The target is an acetyltransferase (GNAT) family protein from Tenacibaculum.

Target sequence: MGTTIKELTDSKKYFNILSEEWKELITPVWQQHASSSNIYGLFLNNELIGGGILFSKMPPFATQFEKDNATLFEKGYLYLGYVWVRENHRNKGYASNFLTLLKNEHPNQKYWLTIEEENLRYFYEQNGFTVYAESENEYPKEWILTYNG

Starting nanobody, numbered sequentially along the chain: QVQLQESGGGLVQAGGSLTLSCAVSGLTSRRYVVGWFRQAPGKEREFVAAIITEYDIAYYTDSVKGRFTISRDNAKNTVFLQMNSLKPEDTAVYYCAARRFYRRNNLPGYEEFDYWGQGTQVTVSS

Predicted starting complex, target first:
Amino acid sequence: MGTTIKELTDSKKYFNILSEEWKELITPVWQQHASSSNIYGLFLNNELIGGGILFSKMPPFATQFEKDNATLFEKGYLYLGYVWVRENHRNKGYASNFLTLLKNEHPNQKYWLTIEEENLRYFYEQNGFTVYAESENEYPKEWILTYNG
Amino acid sequence: QVQLQESGGGLVQAGGSLTLSCAVSGLTSRRYVVGWFRQAPGKEREFVAAIITEYDIAYYTDSVKGRFTISRDNAKNTVFLQMNSLKPEDTAVYYCAARRFYRRNNLPGYEEFDYWGQGTQVTVSS
């Protein structure tokens, strides 16, 4: 099955496939972030099934741990957030496909992201990310992972 | 461990009001979604309202917008559902539920609510 990525200019198209709480969190603040962000949709046979958002500035609702690491933007990293696959397409490798397609679209681009669940660490490590930092005094624990291009 | 106990259900006339309460214990993080679901006889359980605890941001199913308000107390141990302008179709067992909230990355299945109360009956008579 063939998948592709495509930059989406209609943010509502992407937000409508997200979980309700992500949609409710990001929609009211999106205008403040839109000019520094690019949404990439993952398509299977012209159906939007997932994607992610690249941020060139701190994403909304950042923790202090994330803010303390914001110099990564100055080092050429983009923040990769809101990585998502629709429920009926999960556990079929599409999240990894999205990451592969993103890397192919932007050769040599570096990324950073934050996870809050240790099992996601292994997923991202299998996709070329490495642990950059771990929070020490925050609950829940957070990891920042980087992809160095 | 998260534990949930509902109260406040009962019989009310159409157009009336009720407040449901959910006592929440075991929340060790501000990163939970606490919500209300309802199940009418012969129907599937449906989402009513939820609050994202870290941000106090609420959202609602369309049929209750403007009539229901979800909120928390100052101690943040109790979640309330204020139900106004009640209609007979609001008759159901109401369940409090909770799950972890993830800001930016999600695992499959984390959208499902993991913790449930036992339910409280709300009956709206015409």
């Amino acid at each position: 099955m063939g998948t592709t990525i495509k930059e989406l200019t209609d943010s509502k198209k992407y937000f409508n496939i997200l979980s309700e709480e992500w949609k409710e969190l990001i929609t009211p603040v999106w205008q403040q972030h839109a000019s520094s962000s690019n949404i990439y949709g993952l398509f299977l046979n012209n159906e939007l099934i997932g994607g992610g958002i690249l941020f060139s500035k701190m994403p909304p609702f950042a923790t202090q741990f994330e803010k303390d690491n914001a110099t990564l933007f100055e080092k050429g990293y983009l923040y990769l957030g809101y990585v998502w696959v629709r429920e009926n397409h999960r556990n079929k490798g599409y999240a990894s496909n999205f990451l592969t397609l993103l890397k192919n679209e932007h050769p040599n681009q570096k990324y950073w992201l934050t996870i809050e669940e240790e099992n996601l660490r292994y997923f991202y490590e299998q996709n070329g990310f490495t642990v950059y930092a771990e929070s020490e005094n925050e609950y829940p624990k957070e990891w920042i992972l980087t992809y160095n291009g | 461990q998260v534990q949930l106990q509902e109260s406040g259900g009962g019989l009310v006339q159409a157009g009336g009001s009720l407040t449901l309460s959910c006592a929440v214990s075991g929340l060790t993080s501000r990163r939970y979604v606490v919500g209300w679901f309802r199940q009418a006889p012969g129907k599937e359980r449906e989402f009513v309202a939820a609050i994202i605890t870290e941000y106090d941001i609420a959202y609602y199913t369309d049929s209750v917008k403007g009539r229901f308000t979800i909120s928390r107390d100052n101690a943040k141990n109790t979640v309330f559902l204020q139900m106004n302008s009640l209609k007979p179709e609001d008759t159901a067992v109401y369940y409090c539920a909770a799950r972890r909230f993830y800001r930016r990355n999600n695992l499959p299945g984390y959208e499902e609510f993991d913790y449930w109360g036992q339910g409280t009956q709300v009956t709206v008579s015409s």

The structures and binding effects described here, however plausible, are computed predictions rather than measurements.

Assuming the binder acquires Tyr55Val in CDR2, its complex with the target is predicted to be less stable. The tyrosine rests against the target's Leu25 and Phe61, whereas valine only grazes Leu25. The shorter side chain probably cannot span this hydrophobic patch, and the starting design remains the running best.

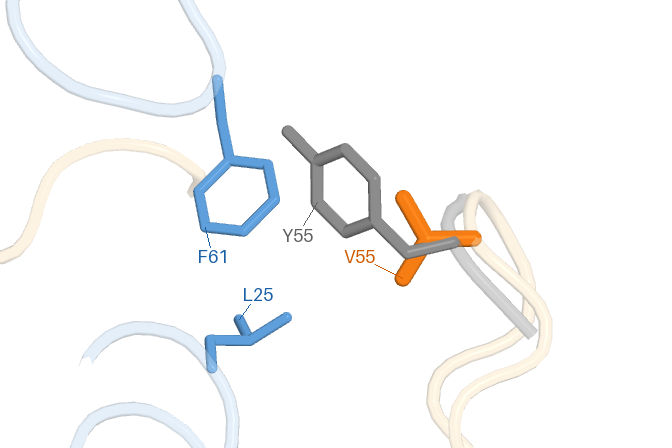
Tyr55Val beside the target's Leu25 and Phe61, with the old side chain in gray, the new one in orange and target residues in blue. Only one of the repeated predictions is pictured each time, with dashes for its possible hydrogen bonds; the discussion ignores those that don't recur across predictions.

For Asn106Tyr in CDR3, the computed call is better binding. The asparagine lies against the target's Trp22, while the tyrosine settles against its Trp84. A larger, less polar side chain plausibly covers this tryptophan-lined surface more effectively. The mutation is carried forward.

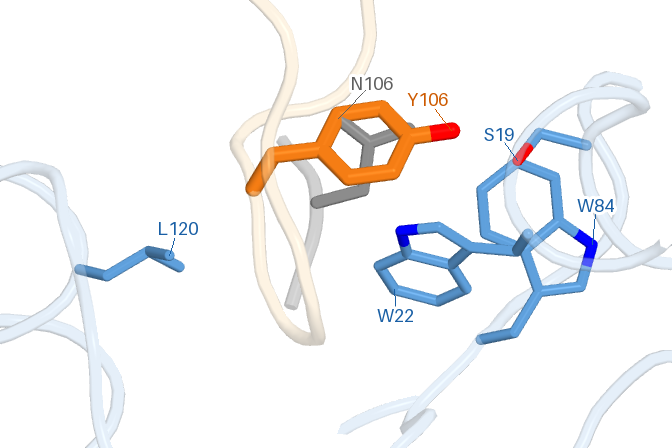
Asn106Tyr with the target's Ser19, Trp22, Trp84 and Leu120.

Predicted engagement of the target by the variant combining Thr28Ile in CDR1 with Arg104Lys, Asn105Leu and Gly109Ile in CDR3 wanes. Lys104 preserves the salt bridge to the target's Glu66 but loses the arginine's hydrogen bonds to Pro60, Tyr79 and Tyr82. Leu105 gives up hydrogen bonds to the target's Thr114 backbone and Tyr124 for nonpolar contact with Leu18, Trp22, Tyr82 and Trp84. Neither isoleucine holds a lasting contact. Lost hydrogen bonding may explain the decline, though no mutation can be singled out, and none is kept.

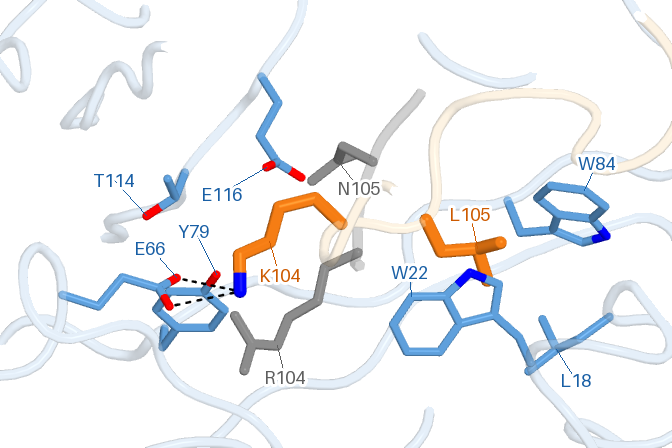
Arg104Lys and Asn105Leu with target residues including Trp22, Glu66, Tyr79 and Thr114.

Set against the running best, the Tyr106Leu variant is indistinguishable in predicted binding. Leucine maintains the contact with the target's Trp84 and also reaches Trp22. This suggests that the position benefits from hydrophobic bulk, with no particular need for a ring or hydroxyl. Tyr106 stays.

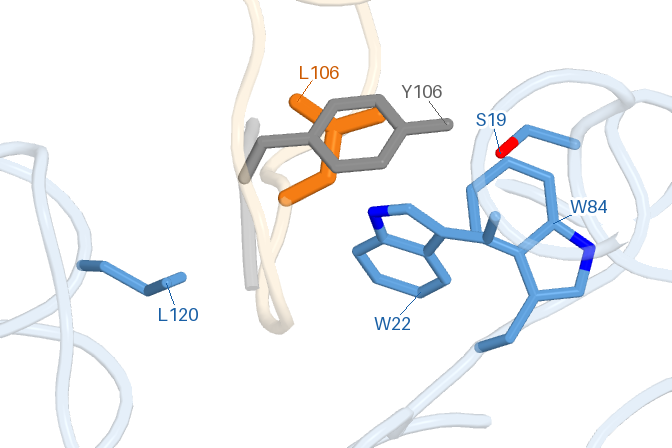
Tyr106Leu with the target's Ser19, Trp22, Trp84 and Leu120.

If the binder acquires Asn105Gln, the modelled complex becomes more stable. Glutamine retains the asparagine's hydrogen bonds to the target's Thr114 backbone and Tyr124, and adds contact with Ile115 and Leu120. Its extra methylene appears to fill the site better while leaving the amide within reach of its partners, although the binder's neighboring Arg103 and Arg104 also rearrange their contacts. Gln105 joins the running best.

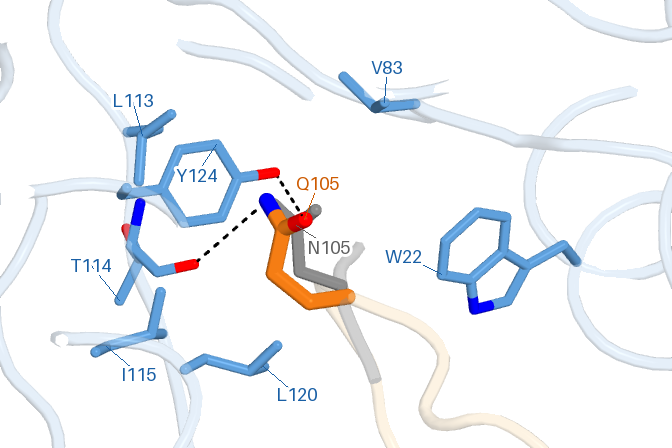
Asn105Gln with target residues including Thr114, Ile115, Leu120 and Tyr124.

Ile52Ser in CDR2 draws a prediction of far worse binding. Isoleucine sits against the target's Glu21 and Leu25, and serine maintains contact with neither. A small polar residue probably leaves a gap where a nonpolar side chain fitted against the target's helix. Ile52 is retained.

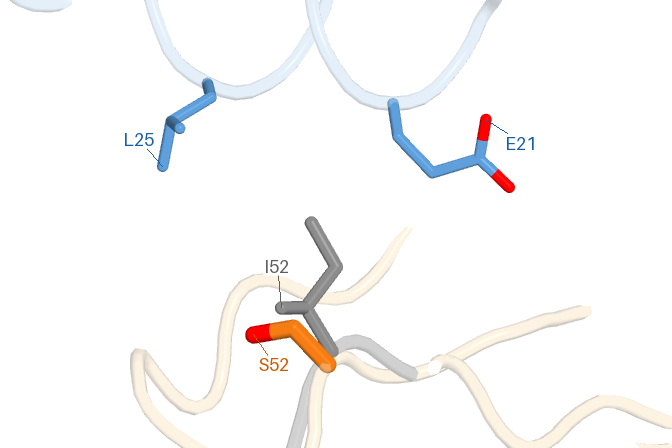
Ile52Ser with the target's Glu21 and Leu25.

With Tyr55Trp and the CDR3 mutation Pro108Gly together, computed engagement of the target falls sharply. Tryptophan meets the same target residues as tyrosine, Leu25 and Phe61, and position 108 only brushes the target before and after. The binder's Gln105 loses touch with the target's Ile115 and Leu120, but the contacts hardly explain so large a drop. An awkward fit of the larger ring and a more flexible CDR3 are both possible causes. The pair is discarded.

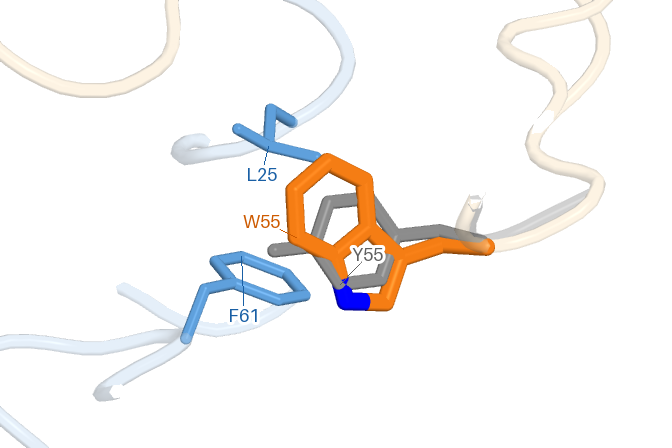
Tyr55Trp with the target's Leu25 and Phe61.

The variant carrying Tyr55Ser and Tyr59Phe, both in CDR2, is compared with the running best, and its predicted binding is far inferior. Serine loses the target's Phe61 and scarcely reaches Leu25, while phenylalanine keeps the tyrosine's contacts with the target's Glu20, Glu21 and Glu24. The earlier valine result makes position 55 the likelier cause, though the missing hydroxyl at 59 may contribute. Both tyrosines stay.

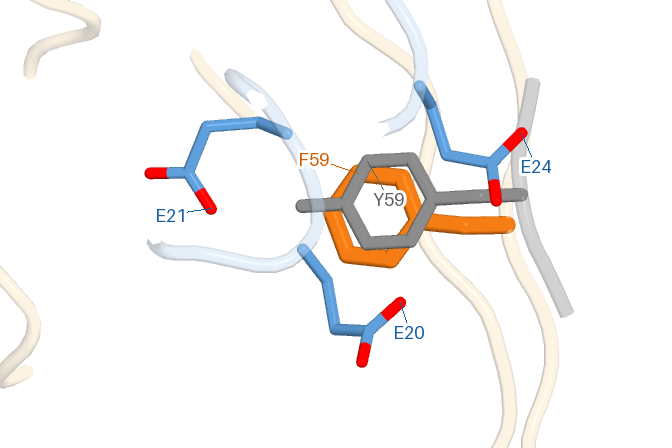
Tyr59Phe with the target's Glu20, Glu21 and Glu24.

Should the binder take on Ser29Asp and Arg31Tyr in CDR1 with Arg103Tyr and Glu111Leu in CDR3, the complex is expected to be much less stable. Salt bridges vanish from Arg31 to the target's Glu116 and Glu142, from Arg103 to its Glu66 and Glu142, and from Glu111 to its Arg90. Tyr103 lies against the target's Thr63 instead, and Asp29 loses serine's contact with the target's Tyr139. Removing positive charge and adding an aspartate near a cluster of glutamates is a plausible combined cause. The running best is unchanged.

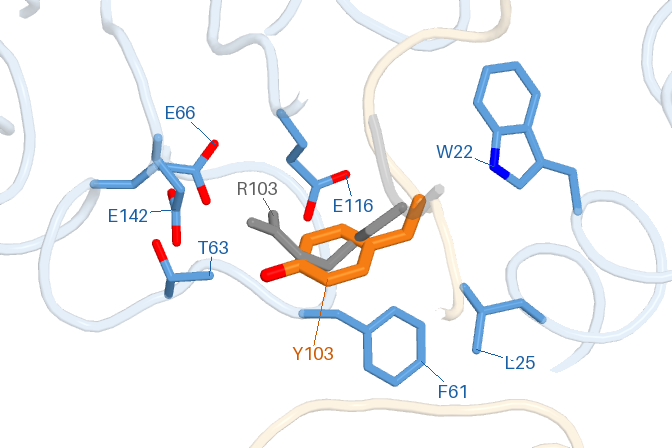
Arg103Tyr with target residues including Phe61, Thr63, Glu66, Glu116 and Glu142.

For Thr28Ser, the computed verdict is no appreciable difference. Serine still touches the target's Tyr139 but lacks the threonine's hydrogen bond to it, so that bond seems to contribute little. The mutation is not adopted.

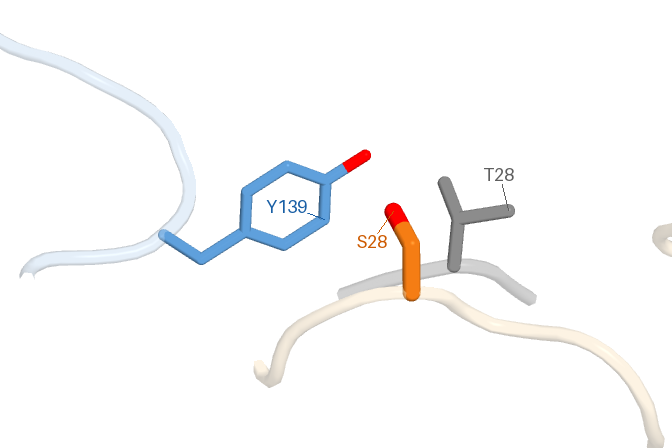
Thr28Ser with the target's Tyr139.

Modelled engagement of the target by the Ile52Val variant persists essentially unchanged. Valine loses the target's Leu25 and only skims Glu21. Since serine fares so much worse here, a branched nonpolar side chain may matter more than those particular contacts, perhaps by supporting the surrounding binder residues. Ile52 remains.

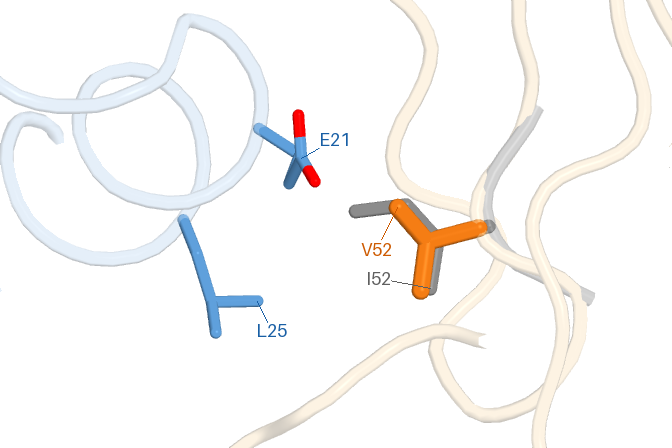
Ile52Val with the target's Glu21 and Leu25.

A variant with Tyr55Gly and the CDR3 mutations Phe101Leu, Arg103His and Leu107Gln is set against the running best and predicted to bind far more weakly. The original residues cover much of the site: Tyr55 meets the target's Leu25 and Phe61, Phe101 its Glu21 and Leu25, Arg103 its Glu66 and Glu142, and Leu107 its Glu117 and Leu120. The variant cannot be placed reliably on the target, so its new contacts are unknown and blame cannot be divided. It is dropped.

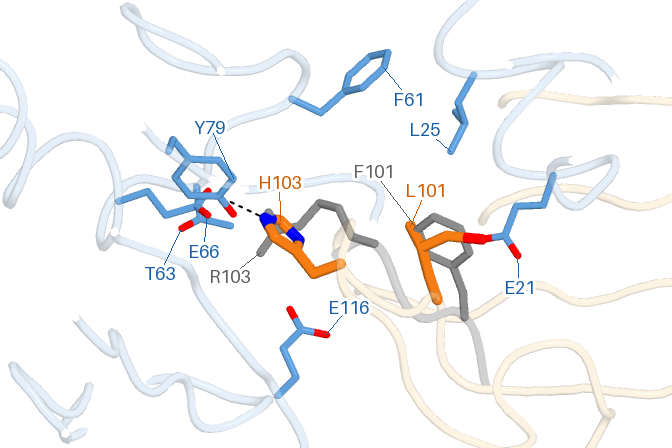
Arg103His and Phe101Leu with target residues including Glu21, Leu25, Phe61 and Glu66.

Assuming the binder acquires Thr28Pro and, in CDR3, Arg99Lys, the complex is predicted to be more stable. Pro28 hydrogen-bonds to the target's Tyr139 through its backbone, and the adjacent Ser29 gains contact with the target's Pro140. Lys99 preserves the arginine's salt bridge to the target's Glu21. Proline may stiffen CDR1 in a useful shape, but the contacts change little and neither mutation is tested alone. Both are carried forward.

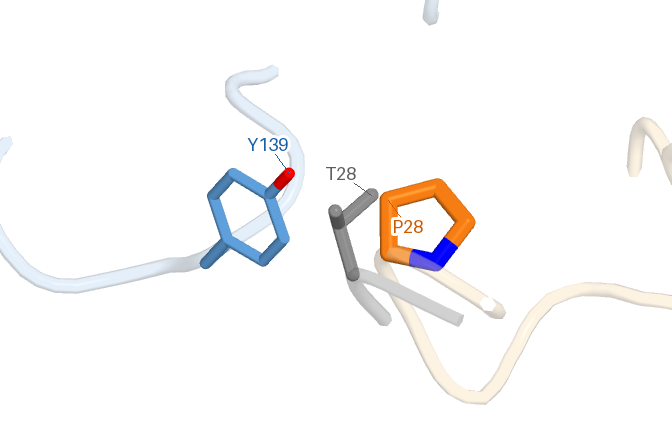
Thr28Pro with the target's Tyr139.

For Arg31Lys together with the CDR3 mutations Arg100Pro, Arg103Ser and Glu111Lys, the computed call is worse binding. Lys31 still pairs with the target's Glu116 but no longer with Glu142. Pro100 forfeits a salt bridge to the target's Glu117, and Ser103 those to Glu66 and Glu142. Lys111 puts a positive charge where glutamate paired with the target's Arg90, and makes no lasting contact. The accumulated loss of charge pairing is the likely cost, and the set is not kept.

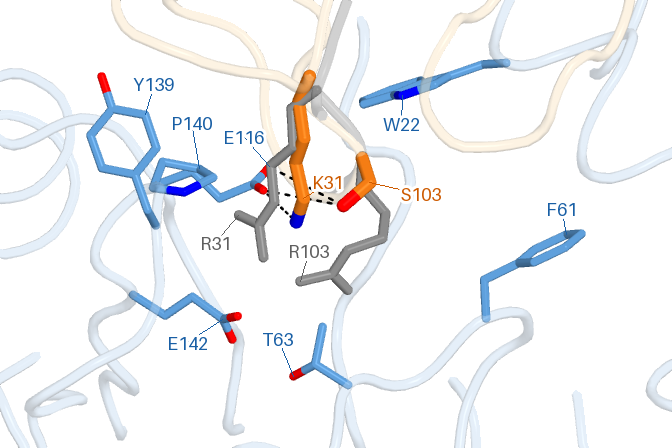
Arg103Ser and Arg31Lys with target residues including Phe61, Glu116, Pro140 and Glu142.

Predicted engagement of the target intensifies when CDR3 receives Arg103Leu, Arg104His, Leu107Pro and Tyr110Ser. Leu103 abandons the salt bridges to the target's Glu66 and Glu142, keeping only a backbone hydrogen bond to Glu116. His104 gives up the arginine's reach toward the target's Pro59 and Tyr79, but hydrogen-bonds to both Glu66 and Glu142 and nestles against Thr114 and Glu116. Pro107 covers the target's Glu117 and Leu120 as leucine did, and position 110 has no persistent contact in either form.

Elsewhere, the binder's Arg100 gains a salt bridge to the target's Glu116, and Tyr106 a hydrogen bond to its Glu21. Arg103 is therefore replaceable in this setting, perhaps because His104 takes over its acidic partners, though the gain belongs to the group. All four mutations are carried forward.

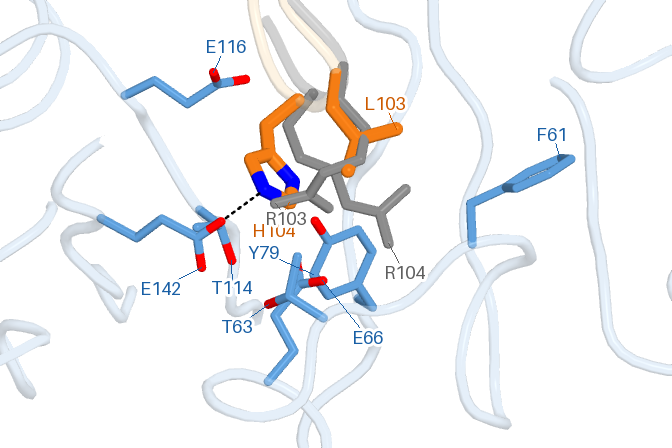
Arg104His and Arg103Leu with target residues including Glu66, Thr114, Glu116 and Glu142.

Finally, the reversion Pro107Leu is compared with the running best, and its predicted binding is about the same. Either residue lies against the target's Glu117 and Leu120, so the proline is unlikely to account for the preceding gain. Pro107 is retained.

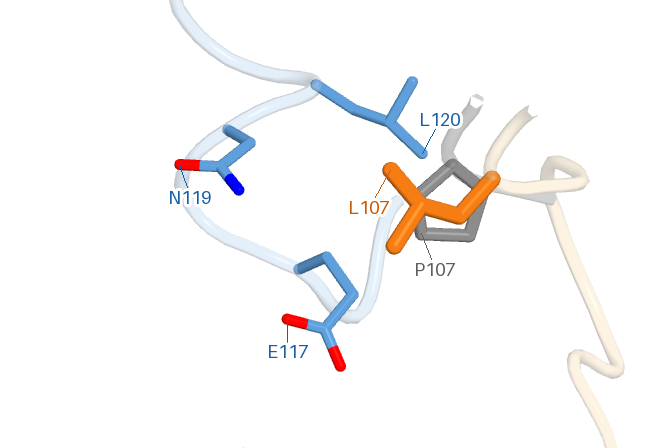
Pro107Leu with the target's Glu117, Asn119 and Leu120.

The best design overall carries Thr28Pro, Arg99Lys, Arg103Leu, Arg104His, Asn105Gln, Asn106Tyr, Leu107Pro and Tyr110Ser. It has a confidently modelled interface and is predicted to bind far better than the starting nanobody.

Final sequence: QVQLQESGGGLVQAGGSLTLSCAVSGLPSRRYVVGWFRQAPGKEREFVAAIITEYDIAYYTDSVKGRFTISRDNAKNTVFLQMNSLKPEDTAVYYCAAKRFYLHQYPPGSEEFDYWGQGTQVTVSS

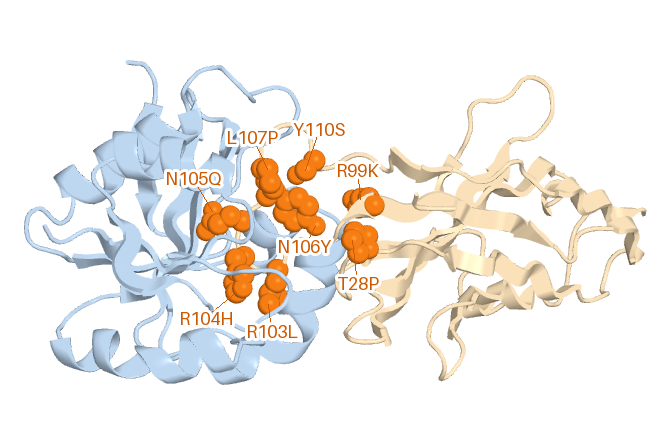
The final complex, with the target in pale blue, the binder in pale orange and side chains that differ from the start as orange spheres.

For this target, the predictions favor a binder that combines well-fitted nonpolar side chains with partners for an acidic surface. In CDR2, they favor tyrosine at 55 over the target's Leu25 and Phe61, and isoleucine or valine at 52 near its Glu21. In CDR3, they favor glutamine at 105, reaching the target's Ile115 and Tyr124, and tyrosine or leucine at 106 against its Trp84. Proline and leucine serve equally at 107, beside the target's Leu120.

The evidence on charge comes from combined mutations and is less specific. The favored arrangement places the binder's Arg31 and Arg100 at the target's cluster of Glu116, Glu117 and Glu142, and His104 between its Glu66 and Glu142. It also keeps a basic residue at 99 facing the target's Glu21 and a glutamate at 111 facing its Arg90. The changes to avoid, by these predictions, are shrinking the binder's Tyr55, putting a small polar residue at 52, and removing several salt bridges without supplying new partners for the target's charges.